# Tuning an antibody against dynein light chain

The starting design is an antibody Fv that lies across a helix of its target, dynein light chain, and reaches a neighboring strand with CDR-H3. All structures and binding effects here are model predictions, and experiments might disagree.

Target: MSERKAVIKNSDMNTDMQEDAVHTAAAATEKYQVEKDIAAFVKKDFDRKYGSTWHCIVGKHFGSYVTHETQNFIYFYLDGRAFLLFKSG

Starting design: VH: EVKLEESGGGLVQPGGSMKLSCAASGFTFRYRILNWVRQSPEKGLEWVAEIRSPFYNYAIYYAESVKERFTILRDDSKSSVYLQMNSLRAEDTGIYYCSRMLVLYQEPPIPFFNVWGAGTTVTVSS VL: DIQMTQSPTSLSASVGETVTITCRTSENIDNYLTWYQQKQGKSPQVLVYNANNLADGVPSRFSGSGSGTQYSLKINSLQPEDFGTYYCQHFYSNPYTFGGGTKLEIK

Predicted starting complex, target first:
Amino acid sequence: MSERKAVIKNSDMNTDMQEDAVHTAAAATEKYQVEKDIAAFVKKDFDRKYGSTWHCIVGKHFGSYVTHETQNFIYFYLDGRAFLLFKSG
Amino acid sequence: EVKLEESGGGLVQPGGSMKLSCAASGFTFRYRILNWVRQSPEKGLEWVAEIRSPFYNYAIYYAESVKERFTILRDDSKSSVYLQMNSLRAEDTGIYYCSRMLVLYQEPPIPFFNVWGAGTTVTVSS
Amino acid sequence: DIQMTQSPTSLSASVGETVTITCRTSENIDNYLTWYQQKQGKSPQVLVYNANNLADGVPSRFSGSGSGTQYSLKINSLQPEDFGTYYCQHFYSNPYTFGGGTKLEIK
């Protein structure tokens, strides 16, 4: 009935991390409505699991240019909303 | 680091019951799809059952050969998946593996069993 | 159910040789094919997913190819640790069926 759709557009994460990113975002959108709070949830979850410092941007449309640590970058869509998640610290 | 550990196997008579357990560690258990796969010399590897994550509304699937006799269960608070096996038959004899499916979210999505436990042996003797 | 037919059932080869194992499917599986290695007394371990992608940590001497109903696993320059049994499996639909295995033995 309510099928969720996730698509990874670009990532250098290992496969476990990629699945974690999608599911953390899904959990965040179930708990929070405001994109700032969704981004905070995802960033904090990744800081706890993979060490600081992570950054997360959530929205419908945005451009970005970032520098990130190798194997710690993902850009994906979840239910039509873009998520940028990367480690840079 | 990532680990699945099965337990609960042993010898059982036809018609009997047995419950297998699989304890997981080293990953976020509630985000993963878990499966049971069995192996015997006669049939080789045979998929048995699948329980999906909240992302998929906890959907459950069974192989036709075990449907209505086996029940897959998960307890996310204990990072564990179980297989309740009832009305056991000789053909259910084998090594039972717990496996974790990973889904790569590409177009289309790509699933595969990327982590397996060491297995637990079930012997149904007639 | 989708039948998975592996060939050969067994083969013997020497360290340094190149071998190819095939998996034929009874219907198109759109590259939803995974190759596993199982060493004696151990559980299967993923080698290749989606027909031609190496799993994390798998040596580049392994490669997968094929499409539709015919798939292959190639092992270049065999090493002592490569001997064991190899299985294919599809993920196109339930049930996820496996091939019968190919036992690779040292000559």

Each chain is numbered sequentially, and "heavy" and "light" denote the antibody's chains. Heavy Arg32 forms salt bridges with target Glu19 and Asp20, and heavy Arg100 with target Asp16. Heavy Tyr31 and Phe55 flank target His23, while heavy Tyr105 makes a backbone hydrogen bond with target Ile8. Each step is compared with the working design, the best so far.

## CDR-H2 and CDR-H3

Problem 1. Is the heavy Met101Arg and Leu102Thr variant predicted to gain or lose affinity?

Solution. It is predicted to lose it, so both mutations are dropped. Heavy Met101 grazes target Glu19, and heavy Leu102 packs against target Thr15 and Glu19. The variant cannot be placed reliably; these positions may prefer nonpolar side chains.

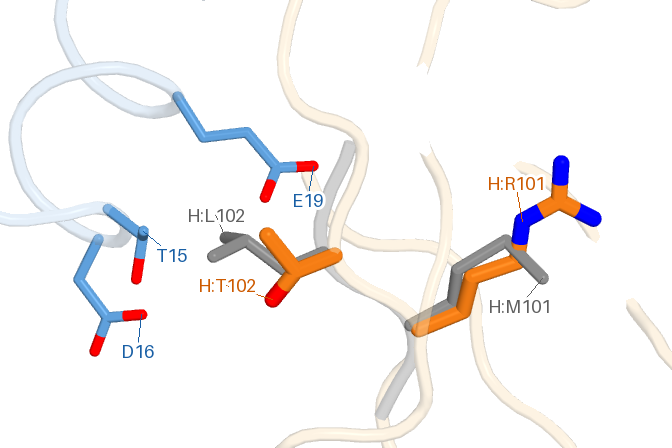
Heavy Met101Arg and Leu102Thr near target Thr15, Asp16 and Glu19, with old side chains gray, new ones orange and target residues blue. Dashes in these pictures mark polar contacts in a single prediction; the text counts only contacts that most of the models share.

Problem 2. Is binding impaired by heavy Phe55Leu and Gln106Lys?

Solution. No, it is predicted to improve, and both join the working design. Heavy Leu55 keeps target Arg4, Val22 and His23 but gives up Ala26 and Leu78. Heavy Lys106 brushes target Val7, where glutamine had no steady contact. Heavy Ser53 replaces Tyr105 in hydrogen bonding to target His23, perhaps because the smaller leucine lets CDR-H2 settle.

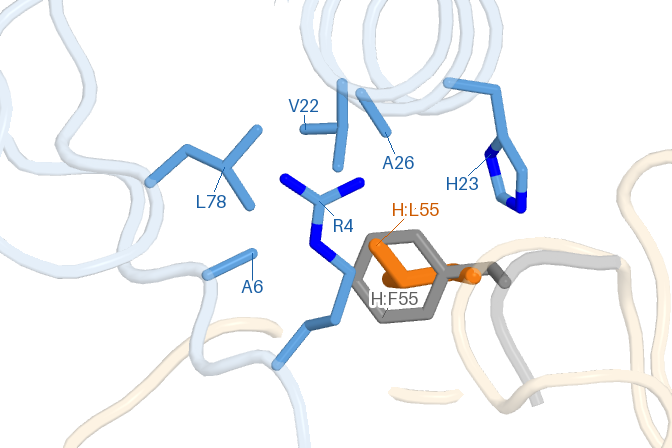
Heavy Phe55Leu among target Arg4, Val22, His23, Ala26 and Leu78.

Problem 3. How would heavy Pro54Gln and Leu102Val change engagement with the target?

Solution. They weaken predicted engagement and are discarded. Heavy position 54 trades packing on target His23 for glancing contact with Ala27 and Glu30. Heavy Val102 reaches target Thr15, which leucine no longer holds, but apparently this does not compensate.

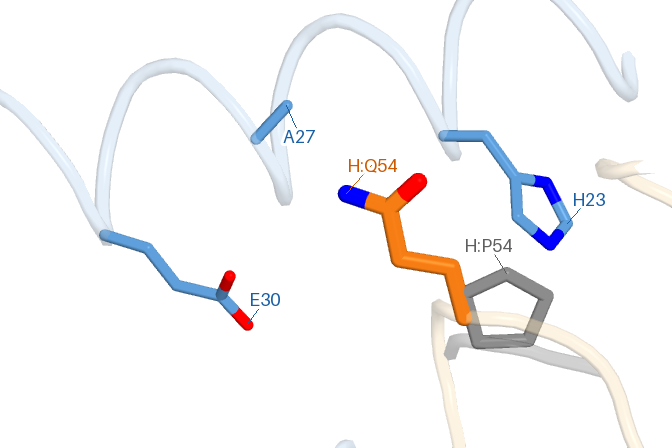
Heavy Pro54Gln beside target His23, Ala27 and Glu30.

Problem 4. What happens to binding with heavy Pro54Gln and Pro108Asn?

Solution. It probably deteriorates sharply, and neither is kept. No dependable pose emerges. Heavy Pro54 rests on target His23, while heavy Pro108 has no steady contact. Proline restricts the backbone, so these replacements may loosen the loops.

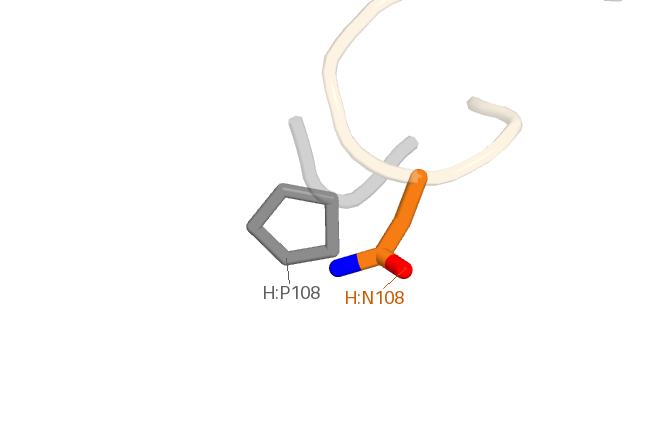
Heavy Pro108Asn, with no target residue close enough to draw.

Problem 5. If I introduce heavy Tyr31Leu, Leu55Phe and Lys106Leu, does binding go down?

Solution. Yes, predicted binding drops and the pose is uncertain, so the working design stands. Heavy Tyr31 lies against target Glu19, Asp20 and His23 and hydrogen bonds to Asp20, which a leucine side chain cannot do. The other mutations reverse or replace those of step 2, so the cause is unresolved.

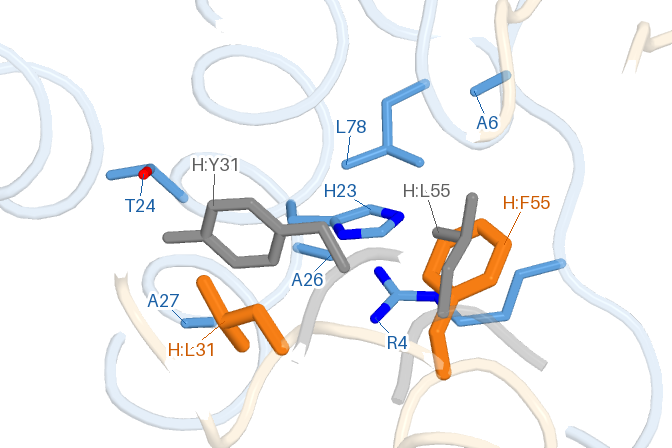
Heavy Tyr31Leu and Leu55Phe near target Arg4, His23, Thr24 and Leu78.

Problem 6. Which direction does binding move with heavy Pro54Gln and Pro111Ile?

Solution. It stays about flat in the model, and neither is adopted. Heavy Gln54 leaves target His23, and neither residue at heavy 111 holds the target. Yet the pose shifts: heavy Thr28 bonds to target Lys49, heavy Leu55 reaches target Ala26, and heavy Leu104 takes over packing on target Ile8 from heavy Tyr105.

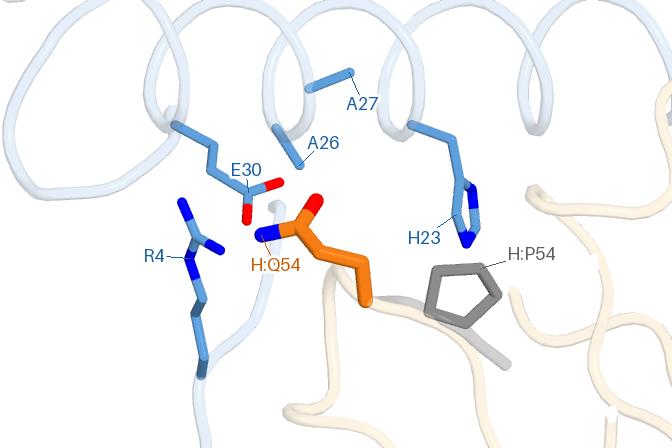
Heavy Pro54Gln near target Arg4, His23, Ala26, Ala27 and Glu30.

Problem 7. Assess whether the heavy Leu102Val and Pro111Ile variant is predicted to gain or lose affinity.

Solution. A large gain is predicted, and both mutations are carried forward. Heavy Val102 packs against target Glu19, where leucine had no steady contact. The shift of step 6 recurs, suggesting that heavy Ile111 reshapes CDR-H3 without gripping the target. The shorter valine may suit that shape, though neither mutation is tested alone.

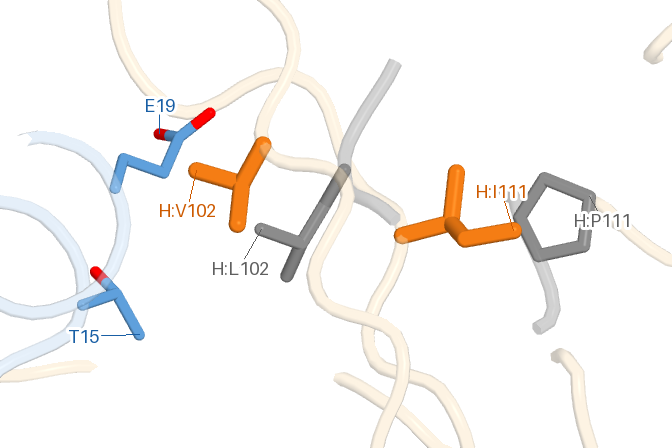
Heavy Leu102Val and Pro111Ile, shown with target Thr15 and Glu19.

## The acidic patch and helix face

Problem 8. Is binding impaired by heavy Arg32Tyr and light Asp56Ser?

Solution. Yes, severely in the prediction, so both are rejected. The model finds no reliable placement. Light Asp56 only skims target Asn14, whereas heavy Arg32 bonds to the target Asp16 backbone and pairs with Glu19 and Asp20. Losing its positive charge is the likelier cause.

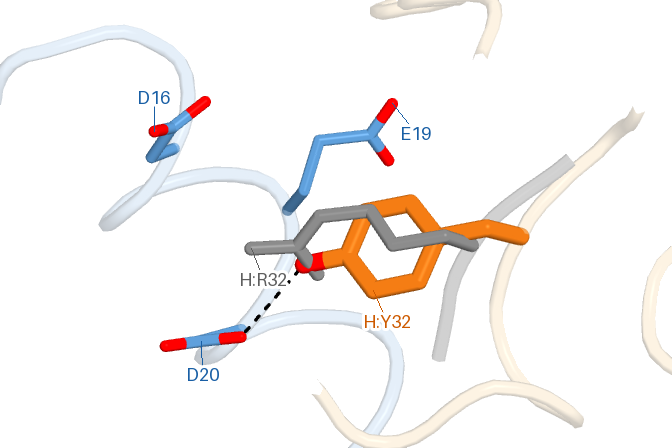
Heavy Arg32Tyr facing target Asp16, Glu19 and Asp20.

Problem 9. How would heavy Arg30Leu, Leu104Met and Lys106Phe change engagement?

Solution. They greatly weaken modelled engagement, leaving the pose unresolved, and are dropped. Heavy Arg30 hardly meets target His23, but heavy Leu104 nestles among target Ile8, Thr15, Gln18 and Glu19. Heavy Lys106 now packs on target Ile8 and bonds to Gln18. Methionine may fit less snugly, and phenylalanine's ring cannot supply that bond.

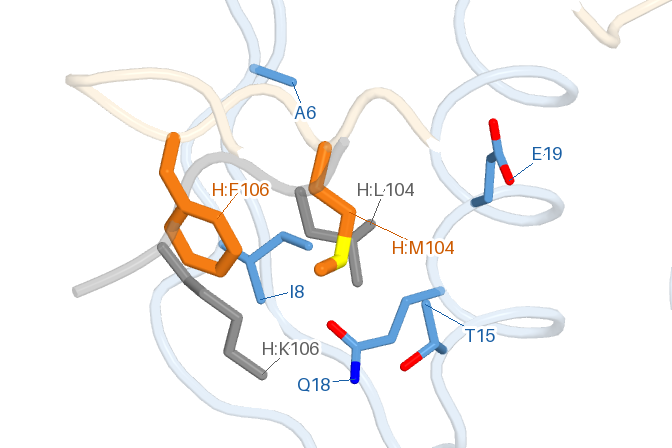
Heavy Leu104Met and Lys106Phe near target Ile8, Thr15, Gln18 and Glu19.

Problem 10. What happens to binding when the antibody carries heavy Leu55Phe and Val102Leu?

Solution. It probably deteriorates greatly, so neither reversion stays. Heavy Phe55 adds target Val22 and Leu78, and heavy Leu102 adds target Thr15, but the bond from heavy Ser53 to target His23 disappears. The bulkier side chains may displace the loops despite touching more.

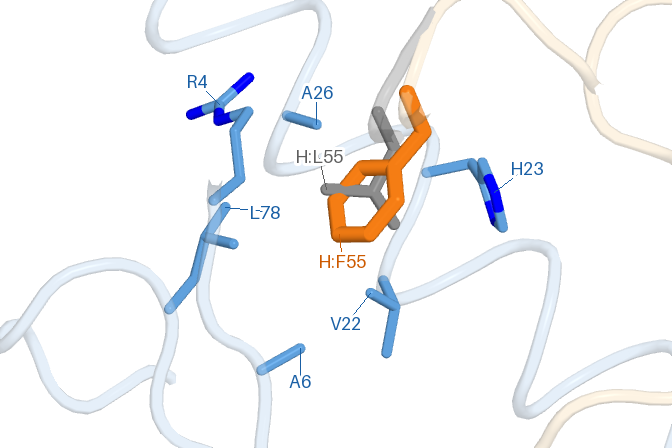
Heavy Leu55Phe among target Arg4, Val22, His23, Ala26 and Leu78.

Problem 11. If I introduce heavy Pro54Gln and Phe112Tyr, does binding go down?

Solution. No, it is expected to hold roughly steady, and the working design is unchanged. Before and after, heavy 54 only grazes target Glu30 and heavy 112 target Thr15. Such marginal contacts seem to leave little at stake.

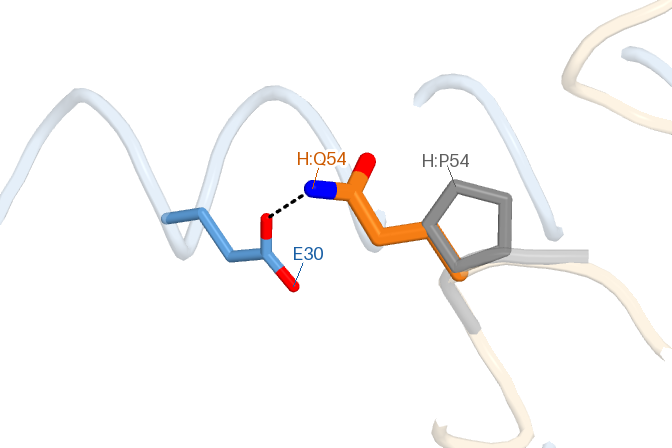
Heavy Pro54Gln beside target Glu30.

## CDR-H3 and the strand edge

Problem 12. Which direction does binding move with heavy Arg32Tyr, Tyr105Asp and Lys106Phe?

Solution. Steeply downward in the prediction, with no trustworthy pose, and none is kept. The mutations remove heavy Arg32's salt bridges, heavy Tyr105's ring against target Lys5, and heavy Lys106's bond to target Gln18. Any of these losses could be responsible.

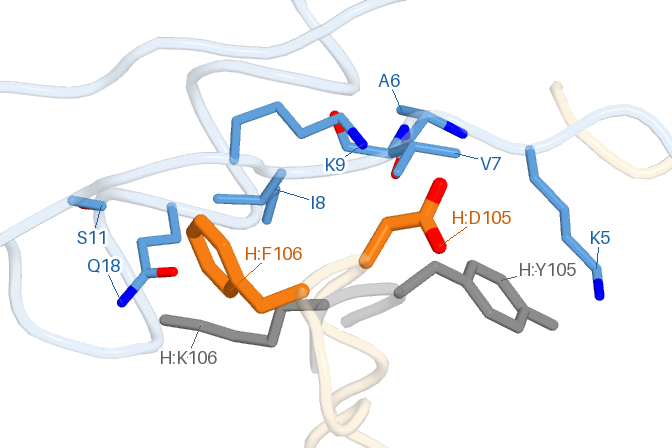
Heavy Tyr105Asp and Lys106Phe, laid onto the earlier design's pose, near target Lys5, Ile8 and Gln18.

Problem 13. Is the heavy Met101Ala and Pro108Asn variant expected to gain or lose affinity?

Solution. It is expected to lose a great deal, so it is set aside. Heavy 101 loses only a faint touch on target Glu19, and heavy 108 has no steady contact either way. However, heavy Tyr105 gains packing along the strand while heavy Thr28, Tyr31 and Arg32 lose contacts with target Lys49, Thr24 and Asp16, respectively. The original residues may support CDR-H3's shape.

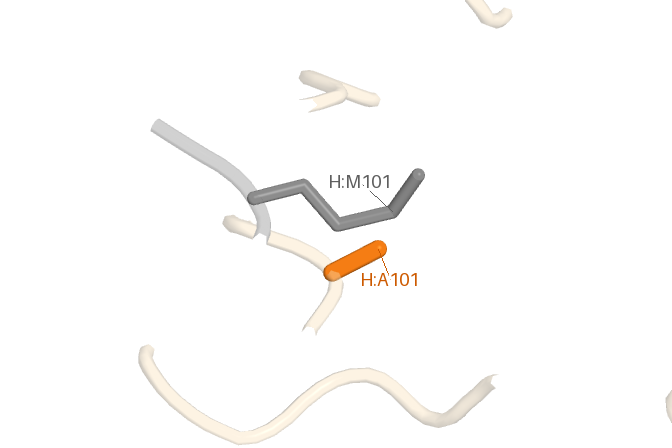
Heavy Met101Ala, with no target residue near enough to show.

Problem 14. Is binding impaired by heavy Leu55Phe and Lys106Gln?

Solution. Yes, a large loss is predicted, and both are discarded. Heavy Gln106 preserves lysine's contacts with target Ile8 and Gln18. Heavy Phe55 adds target Lys5 and Leu78, but heavy Ser53 again loses target His23. This casts suspicion on phenylalanine, although lysine's charge may also matter.

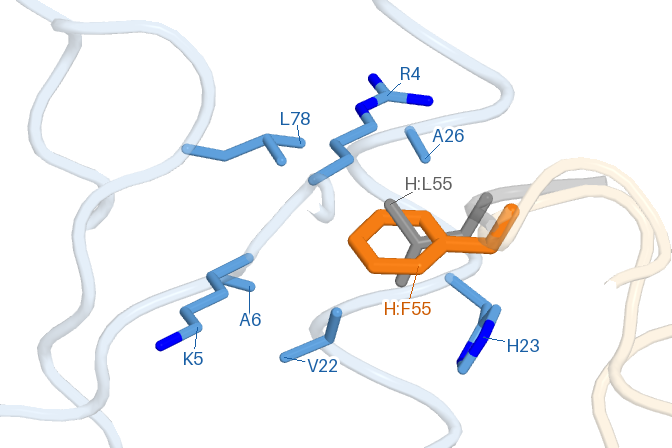
Heavy Leu55Phe near target Arg4, Lys5, His23, Ala26 and Leu78.

Problem 15. How would heavy Arg30Lys and Leu104His change engagement?

Solution. They weaken computed engagement sharply and are not retained. The variant has no convincing pose. Heavy 30 is peripheral and keeps its charge, so the likelier problem is polar histidine replacing heavy Leu104 against target Ile8 and Thr15.

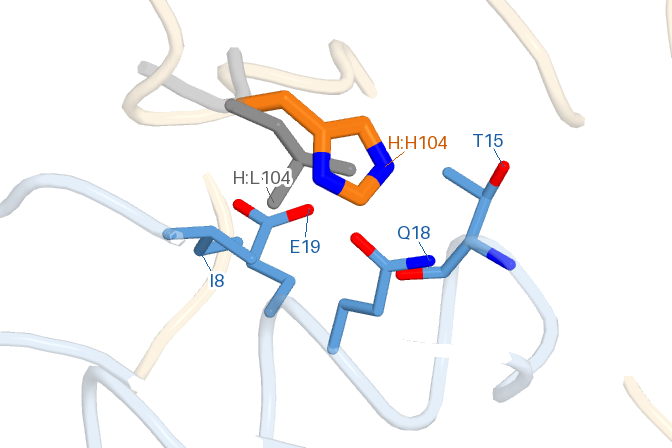
Heavy Leu104His among target Ile8, Thr15, Gln18 and Glu19.

## Around target His23

Problem 16. What happens to binding with heavy Tyr31Leu and Tyr56Glu?

Solution. It probably deteriorates badly, with placement uncertain, so both are dropped. Heavy Tyr31 now covers target His23 and Thr24, and leucine may not match its broad ring. Heavy Tyr56 only brushes target Arg4 and His23, though adding a charge there could also contribute.

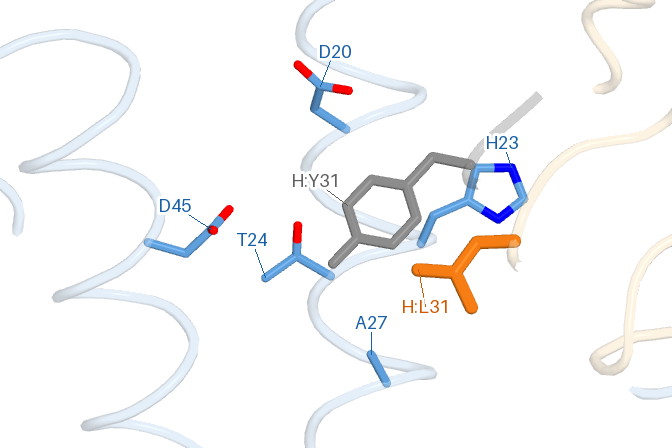
Heavy Tyr31Leu near target Asp20, His23 and Thr24.

Problem 17. If I introduce heavy Arg30Ser, heavy Pro54Gln and light Tyr49Phe, does binding go down?

Solution. No, predicted binding goes up, and all three are kept. Heavy Gln54 packs on target Ala26, where proline only grazed Glu30, and heavy Leu55 gains target Val22. Heavy 30 still skims target His23, and light 49, in the framework, has no steady contact. Closer CDR-H2 packing may help, but Pro54Gln brings no gain in its other combinations.

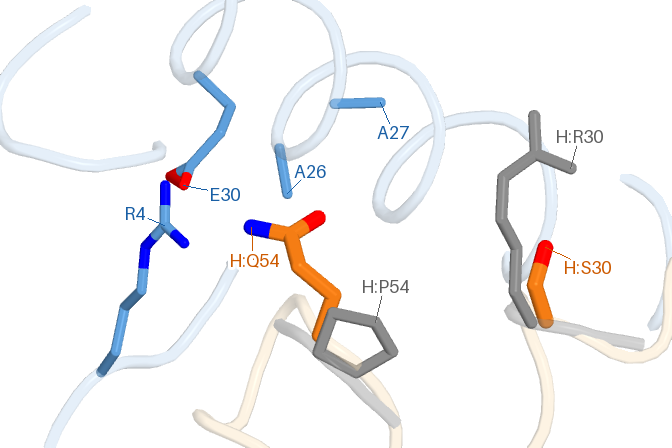
Heavy Arg30Ser and Pro54Gln, shown with target Arg4, Ala26, Ala27 and Glu30.

## The whole interface

The best design carries heavy Arg30Ser, Pro54Gln, Phe55Leu, Leu102Val, Gln106Lys and Pro111Ile, plus light Tyr49Phe. It is predicted to bind far better than the start, with moderate confidence in its interface.

Final design: VH: EVKLEESGGGLVQPGGSMKLSCAASGFTFSYRILNWVRQSPEKGLEWVAEIRSQLYNYAIYYAESVKERFTILRDDSKSSVYLQMNSLRAEDTGIYYCSRMVVLYKEPPIIFFNVWGAGTTVTVSS VL: DIQMTQSPTSLSASVGETVTITCRTSENIDNYLTWYQQKQGKSPQVLVFNANNLADGVPSRFSGSGSGTQYSLKINSLQPEDFGTYYCQHFYSNPYTFGGGTKLEIK

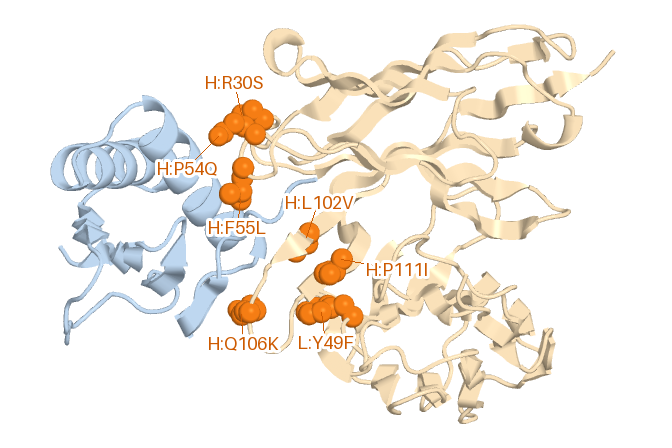
The final complex, with the target pale blue, the antibody pale orange and side chains differing from the start as orange spheres.

## What the target wants

The predictions favor positive charge at heavy 32 and 100, facing target Asp16, Glu19 and Asp20. Around target His23 they favor tyrosine at heavy 31, a hydrogen-bonding serine at heavy 53 and leucine at heavy 55. In CDR-H3 they favor compact valine at heavy 102 together with isoleucine at 111, leucine and tyrosine at 104 and 105 beside target Ile8, and lysine at 106 reaching target Gln18.

Because mutations come in groups, individual preferences remain inferences. The predictions argue against phenylalanine at heavy 55, nonpolar residues at 106, polar ones at 104, and replacing heavy Arg32, Met101 or Pro108. Extra contacts alone do not ensure better predicted binding, and residues that hardly meet the target may still position those that do.